# Designing a minibinder against beta-lactamase HcpC

The target is a protein annotated as beta-lactamase HcpC from Moraxella caprae, possibly a single domain of it. The binding site is a mostly helical surface that mixes aromatic, aliphatic and charged side chains.

Target sequence: MFKKLSLLTAGLLLSVSVFANDLQDLIKKEKNGDIESQIELVDYYRHNQDNVNYLHWLEKVAYQGNKIAQYNLGQAYRVGDIVKQDYAQAIEWYLKSANQNYSESQFVLGSMYEHALGVERDYQKAMEWYLRASDNYHQEAMYNIGVMYDMGMGG

Starting binder: MYRDEGIAVAIDLLEPVIENLKEEIKEASGEEKKELKAELKRKKKGLKHYEKWYKKAVKEREKEEAEQ

In silico complex, binder last:
Amino acid sequence: MFKKLSLLTAGLLLSVSVFANDLQDLIKKEKNGDIESQIELVDYYRHNQDNVNYLHWLEKVAYQGNKIAQYNLGQAYRVGDIVKQDYAQAIEWYLKSANQNYSESQFVLGSMYEHALGVERDYQKAMEWYLRASDNYHQEAMYNIGVMYDMGMGG
Amino acid sequence: MYRDEGIAVAIDLLEPVIENLKEEIKEASGEEKKELKAELKRKKKGLKHYEKWYKKAVKEREKEEAEQ
Repeated sequence: MFKKLSLLTAGLLLSVSVFANDLQDLIKKEKNGDIESQIELVDYYRHNQDNVNYLHWLEKVAYQGNKIAQYNLGQAYRVGDIVKQDYAQAIEWYLKSANQNYSESQFVLGSMYEHALGVERDYQKAMEWYLRASDNYHQEAMYNIGVMYDMGMGG
Repeated sequence: MYRDEGIAVAIDLLEPVIENLKEEIKEASGEEKKELKAELKRKKKGLKHYEKWYKKAVKEREKEEAEQ
């Protein structure tokens, strides 16, 4: 018992010092273009609620074609909590993600066309996007397809 | 992504739609107002469906996390 507490006290001090050094080394490595390290840094800053650094690294990963990062960047512009809300920017990022078959982005695009969020309402386009999402087993898209079909929309 | 998080996105997408309909109804009259009210009722029903689904999904996630 008491020997473990002594080791834990020393580990805490080393952990604080090692953590600070490891973070700086991780940032340096990820700035050198390793996308997998950049994704880890995105997750680190998201978990620690550091929105400025989260957005910075999210953008870098999204520009490199990662469909999940593109979706999350679209979410940031749609919600407007860490950047100024901009539906047009959100749609551009969702499109890049959805064209890579990311079902959440396909679902969101369907909903934005159904409800005229940042685009003119277009039930046919909404149905097309929902059908793509449903091909990837997106359950909310499947529900919305059924509702729209019952209402005679999207033909 | 967790199941409840995807449902939360569906809820969040509906909120501005519902608020816009409420504002349109304030300025509408006659048959247009009647049609807008019917649409609002349908959107609120869909929102209630998603809210029930969300609560169930959160309970399922919390149960799974507690068992680990």

The 68-residue binder meets the site with two helices. Helix 1 lies against target Arg78, Phe107 and His115, and helix 2 against target Tyr143 and Met151. Every replacement is made in the binder, and each mutant is compared with the parent sequence, the best design so far. All structures are computed, and each effect reflects a model's score for the interface, not a measurement.

## Mutant 1

What do Gly6Ser and Tyr50His do together?

Prediction: The mutant is far superior by the score and becomes the parent sequence. In helix 1, Gly6 only grazes the target, whereas Ser6 hydrogen-bonds to target Glu104, His138 and Glu140. In helix 2, His50 keeps the tyrosine's contact with target Tyr143 but gives up those with Glu140 and Asn144. The new hydrogen bonds plausibly help, but neither replacement can be credited alone.

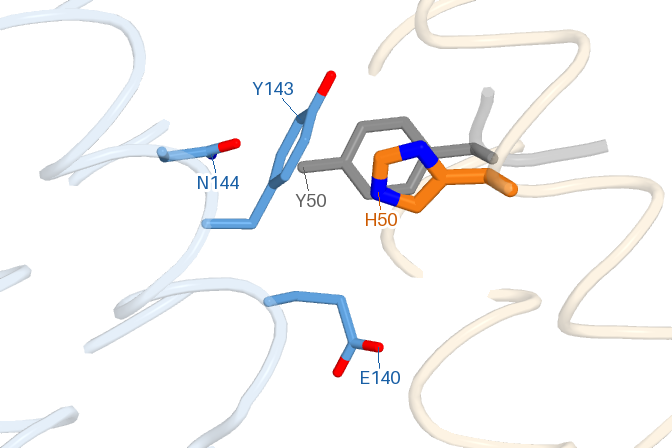
Tyr50His beside target Glu140, Tyr143 and Asn144, with the old side chain gray, the new one orange and target residues blue. Each close-up shows one of several predicted models, with close polar atoms joined by dashes; the text counts only contacts that most of the models share.

## Mutant 2

How does Ala10Ser fare in helix 1?

Prediction: It is predicted to bind more weakly. Ala10 rests against target Phe107 and Glu140. Serine hydrogen-bonds to Glu140, as binder His50 now does, but loses Phe107. The nonpolar contact seems to be worth more than the added bonds.

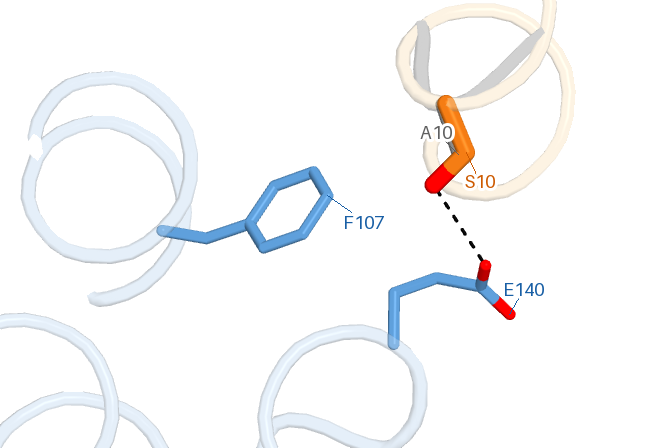
Ala10Ser with target Phe107 and Glu140.

## Mutant 3

What follows from Ile11Tyr in helix 1?

Prediction: The mutant is far inferior by the score. Ile11 has no lasting contact with the target, while tyrosine reaches target Phe2. Meanwhile binder Val9 and Asp12 lose target Leu8, suggesting that the large ring disturbs the fit of the target's N-terminal segment.

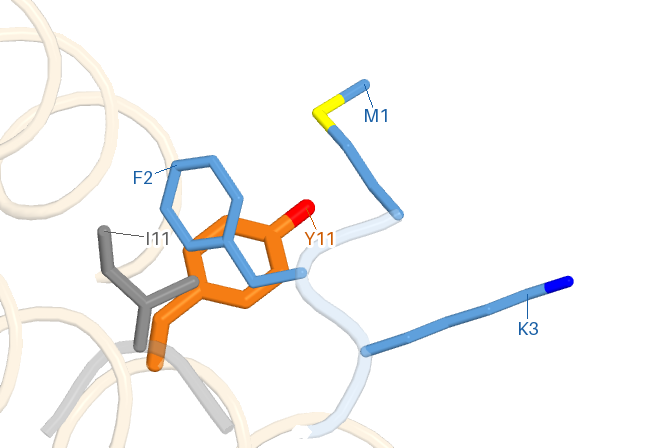
Ile11Tyr with target Met1, Phe2 and Lys3.

## Mutant 4

What is the effect of Glu39Gln in helix 2?

Prediction: Binding is expected to be much weaker. Glu39 only brushes target Met151, and the uncharged glutamine makes no consistent contact. The contacts do not explain so large a drop.

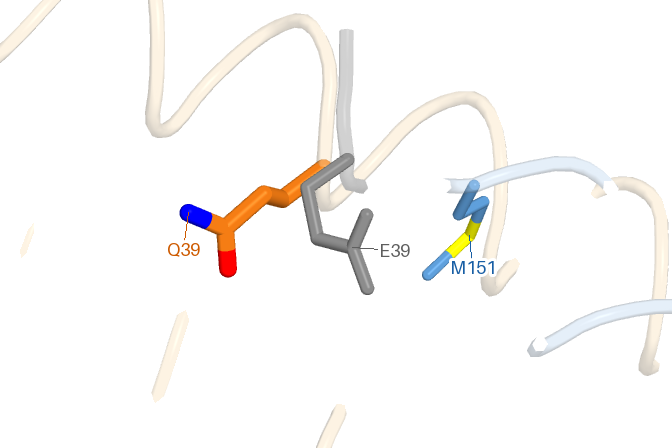
Glu39Gln with target Met151.

## Mutant 5

How does Ile7Leu in helix 1 compare?

Prediction: The score is essentially unchanged. Leucine sits against target Glu140, which isoleucine hardly reaches, but the closer contact brings no evident benefit. The parent sequence stays.

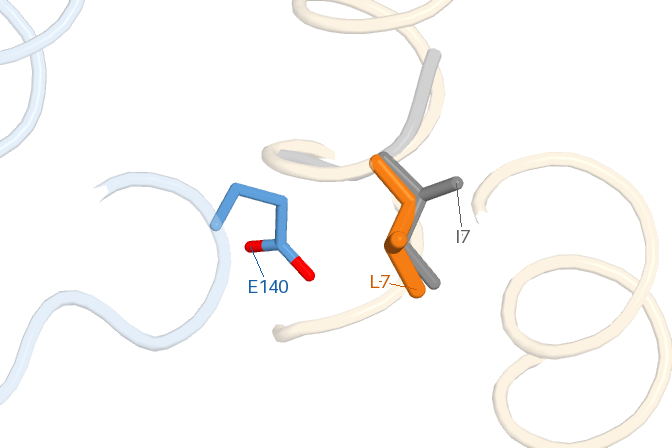
Ile7Leu with target Glu140.

## Mutant 6

What happens with Gly46Glu in helix 2?

Prediction: The mutant is superior by the score and is carried forward. Gly46 scarcely meets target Tyr143, whereas glutamate lies against it. Binder His49 also gains contact with that tyrosine, and Trp53 loses it. The longer side chain probably fills a gap, and glutamate also suits a helix better than glycine does.

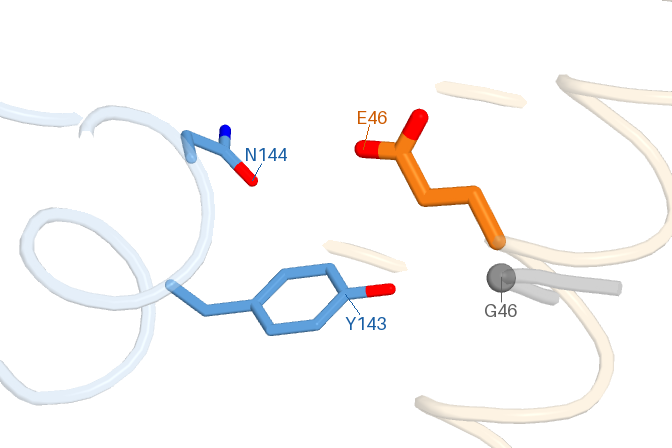
Gly46Glu with target Tyr143 and Asn144.

## Mutant 7

What does Val9Ala do in helix 1?

Prediction: The mutant is predicted to bind much more weakly. Val9 nestles against target Leu8, while alanine only skims Leu8, Tyr71 and Gln75. Removing two methyl groups likely leaves a hollow in the interface.

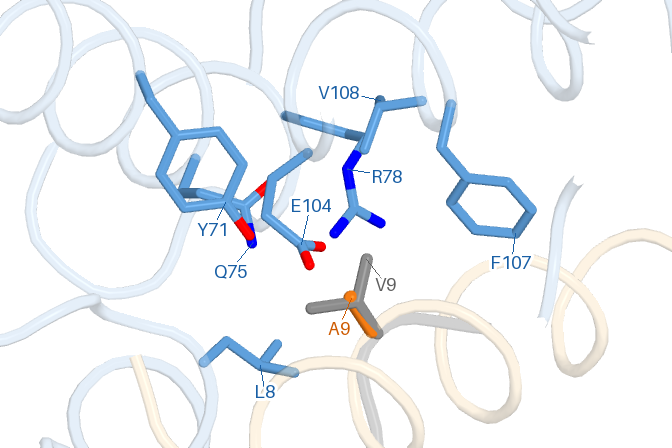
Val9Ala with target Leu8, Tyr71, Gln75, Arg78, Glu104, Phe107 and Val108.

## Mutant 8

How does Pro16Val fare in helix 1?

Prediction: It is predicted to bind more tightly and joins the parent sequence. Pro16 lies at the fringe of target Tyr87 and Leu117, and valine makes a firm nonpolar contact with Leu117. Target Tyr143 also regains binder Trp53 and loses His49. The gain may come from the valine's packing, or from restoring the backbone NH that proline cannot offer a helix.

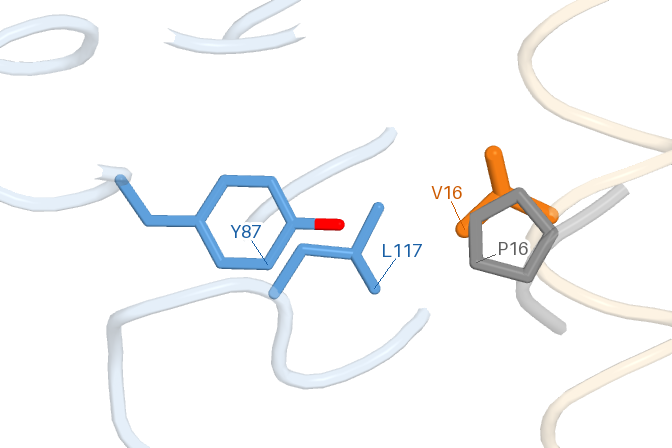
Pro16Val with target Tyr87 and Leu117.

## Mutant 9

What follows from Val9His?

Prediction: By the score, this mutant is far inferior. Val9 now fits among target Leu8, Glu104 and Phe107. Histidine trades these for contact and a hydrogen bond with target Tyr71, and binder Asp12 loses target Leu8. As with alanine, the site appears to miss valine's compact, branched shape.

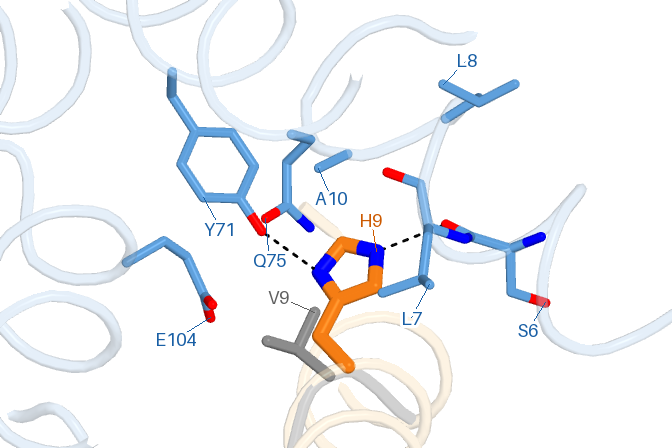
Val9His with target Leu7, Leu8, Tyr71, Gln75 and Glu104.

## Mutant 10

What do Ser6Lys and Val17Gln do together in helix 1?

Prediction: The pair is far inferior by the score. In the parent sequence, Ser6 hydrogen-bonds to target Glu104 and Val17 leans on target His115. The mutant cannot be placed reliably on the target, so its contacts are unknown and either replacement could be responsible.

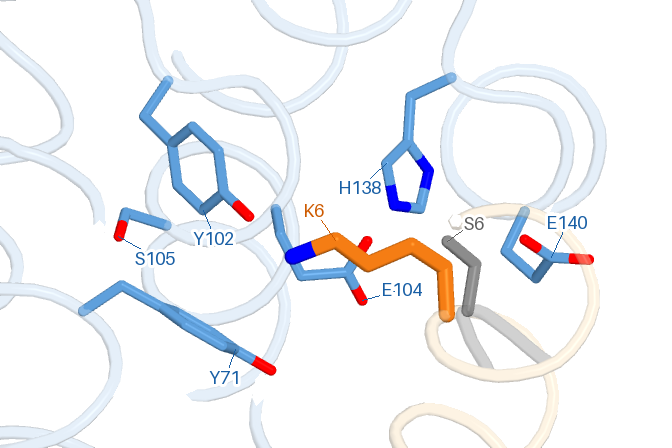
Ser6Lys, overlaid on the parent's pose, with target Tyr71, Tyr102, Glu104, Ser105, His138 and Glu140.

## Mutant 11

What is the effect of His50Phe?

Prediction: Much weaker binding is expected. His50 rests on target Tyr143, but phenylalanine yields no trustworthy model of the complex. Histidine and the original tyrosine both carry a polar group, which may matter so close to target Glu140 and Asn144.

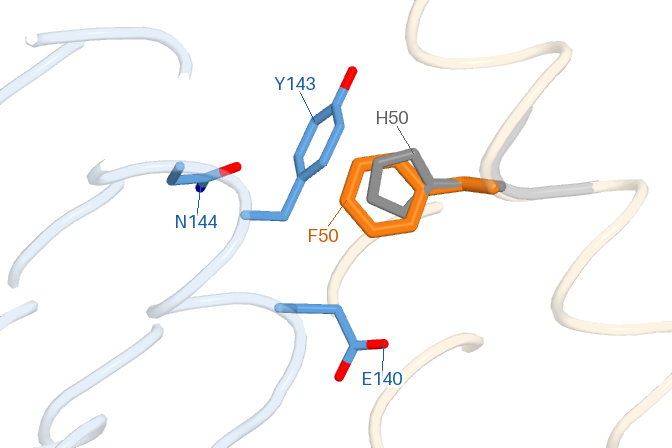
His50Phe, overlaid on the parent's pose, with target Glu140, Tyr143 and Asn144.

## Mutant 12

How does Leu13Ile in helix 1 compare?

Prediction: It scores level with the parent sequence, which stays. Leu13 touches target Arg78, Phe107, Val108 and Ser111, while isoleucine keeps only Val108 and Ser111. A nonpolar side chain of this size seems sufficient in either shape.

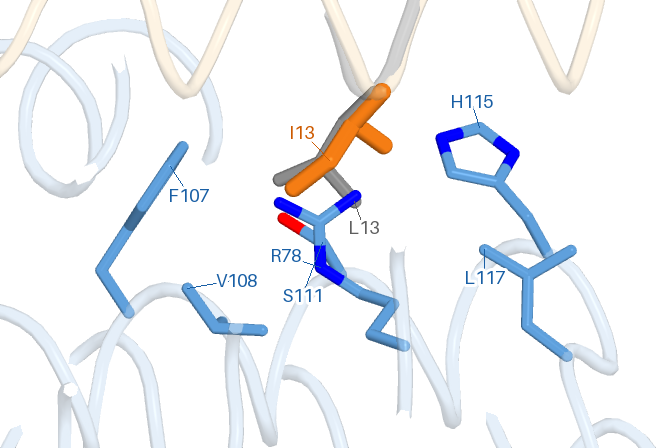
Leu13Ile with target Arg78, Phe107, Val108, Ser111, His115 and Leu117.

## Mutant 13

What happens with Tyr54Arg in helix 2?

Prediction: The score hardly moves, and the replacement is not kept. Tyr54 only grazes target Leu7, and arginine finds no regular partner. This position probably contributes little to the interface.

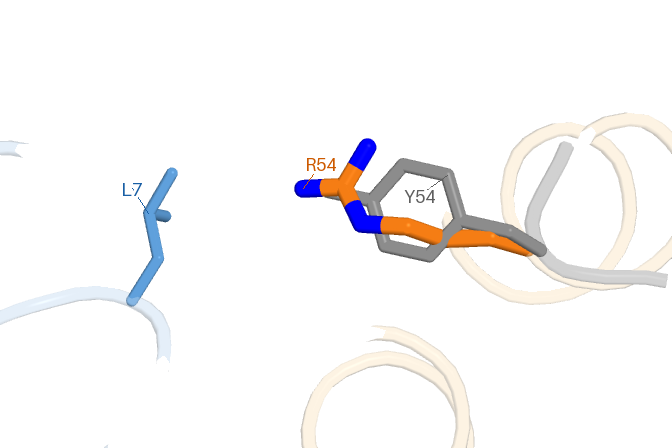
Tyr54Arg with target Leu7.

## Mutant 14

What does Asp12Met do in helix 1?

Prediction: The mutant is predicted to bind far more weakly. Asp12 forms salt bridges with target Lys4 and Arg78 and also touches Leu8. With methionine, the binder's placement becomes uncertain. A neutral side chain cannot pair with those positive charges, the likely reason for the drop.

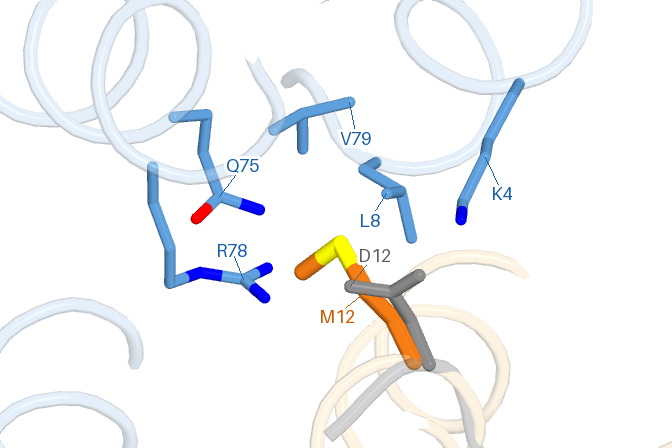
Asp12Met, overlaid on the parent's pose, with target Lys4, Leu8, Gln75, Arg78 and Val79.

## Mutant 15

How does Ser6Tyr fare?

Prediction: It is far inferior by the score. Tyrosine presses against target Glu104 without serine's hydrogen bond, and binder Met1 loses target Thr9 and Tyr71. The space seems to suit a small side chain, which would also fit the result for the mutant containing Lys6.

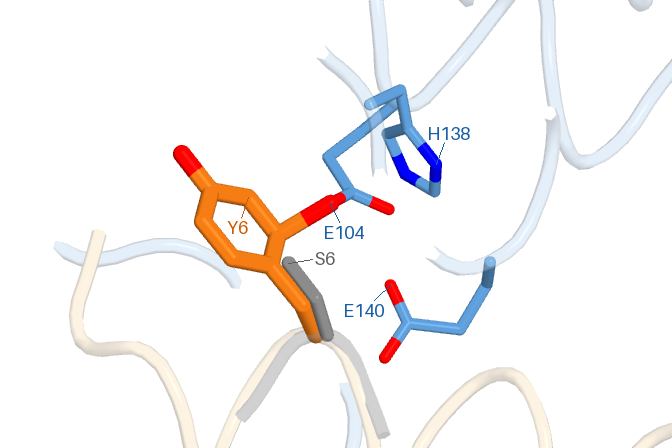
Ser6Tyr with target Glu104, His138 and Glu140.

## Mutant 16

What follows from Val9Lys?

Prediction: Binding is modelled as much weaker. Valine's fit against target Leu8, Glu104 and Phe107 gives way to a complex with no dependable arrangement, despite the nearby glutamate. Alanine, histidine and lysine together suggest that this position needs a nonpolar side chain of about valine's size.

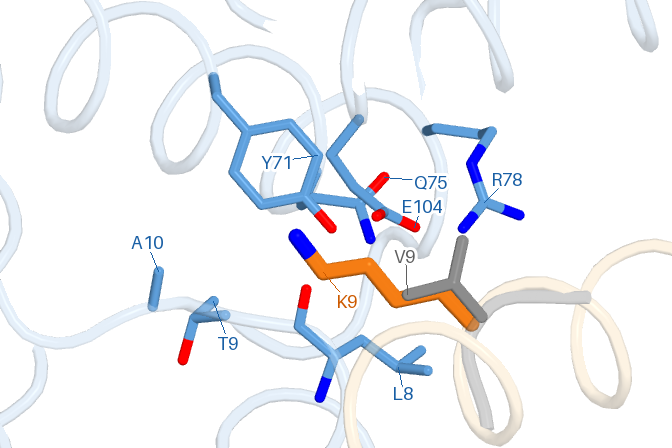
Val9Lys, overlaid on the parent's pose, with target Leu8, Tyr71, Gln75, Arg78 and Glu104.

## Mutant 17

What is the effect of Arg42Phe in helix 2?

Prediction: The mutant is comparable by the score and is not adopted. Arg42 lies against target Met151, and phenylalanine reaches Val147 as well. The wider nonpolar contact makes no clear difference.

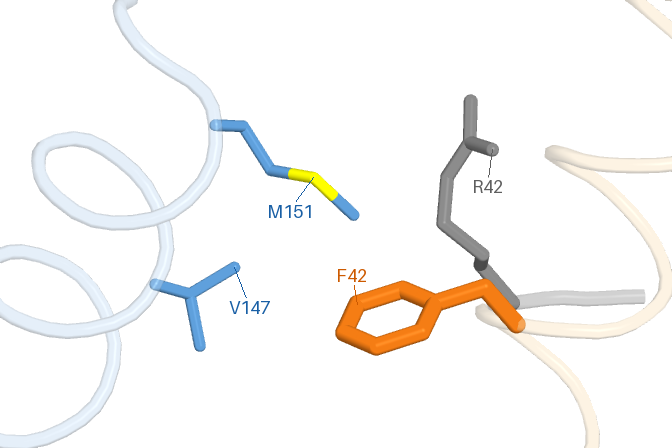
Arg42Phe with target Val147 and Met151.

## Mutant 18

How does Arg42Leu compare?

Prediction: Binding is expected to be about the same, so the parent sequence stays. Leucine touches target Met151 just as arginine does. All three side chains offer a hydrocarbon surface, so charge appears unimportant here.

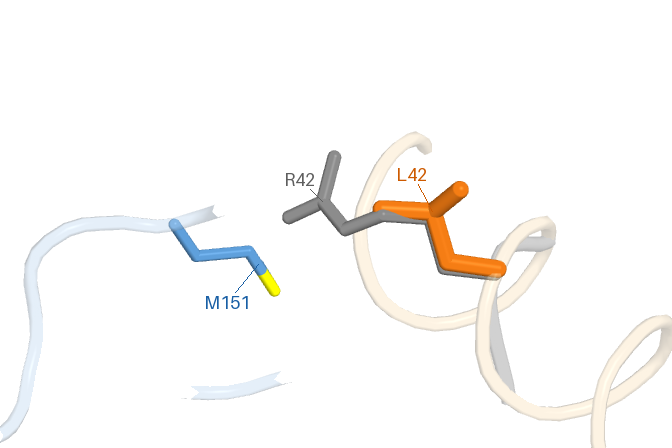
Arg42Leu with target Met151.

## The final design

The best design is mutant 8, which carries Gly6Ser, Pro16Val, Gly46Glu and Tyr50His. It is far superior to the starting binder by the score, and its interface is predicted with confidence.

Final binder: MYRDESIAVAIDLLEVVIENLKEEIKEASGEEKKELKAELKRKKKELKHHEKWYKKAVKEREKEEAEQ

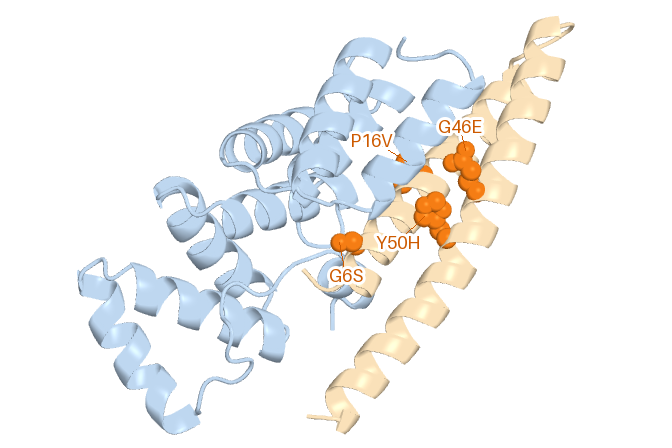
The final complex, with the target pale blue, the binder pale orange and the side chains that differ from the start as orange spheres.

## What this target wants from a binder

On binder helix 1, the predictions favor a closely fitted nonpolar stripe: valine at 9 against target Leu8 and Phe107, alanine at 10 against Phe107, leucine or isoleucine at 13 against Val108, and valine at 16 against Leu117. Beside this stripe, they favor a small hydrogen-bond donor at 6 for target Glu104 and an acidic side chain at 12 for target Lys4 and Arg78.

On helix 2, they favor covering target Tyr143 with glutamate at 46 and a polar ring, here histidine, at 50. Binder positions 7, 42 and 54 tolerate the alternatives tried.

The predictions argue against bulky rings at binder positions 6 and 11, shrinking or enlarging Val9, phenylalanine at 50, and neutralizing Asp12 or, for unclear reasons, Glu39. They also disfavor trading nonpolar packing for a hydrogen bond at position 9 or 10.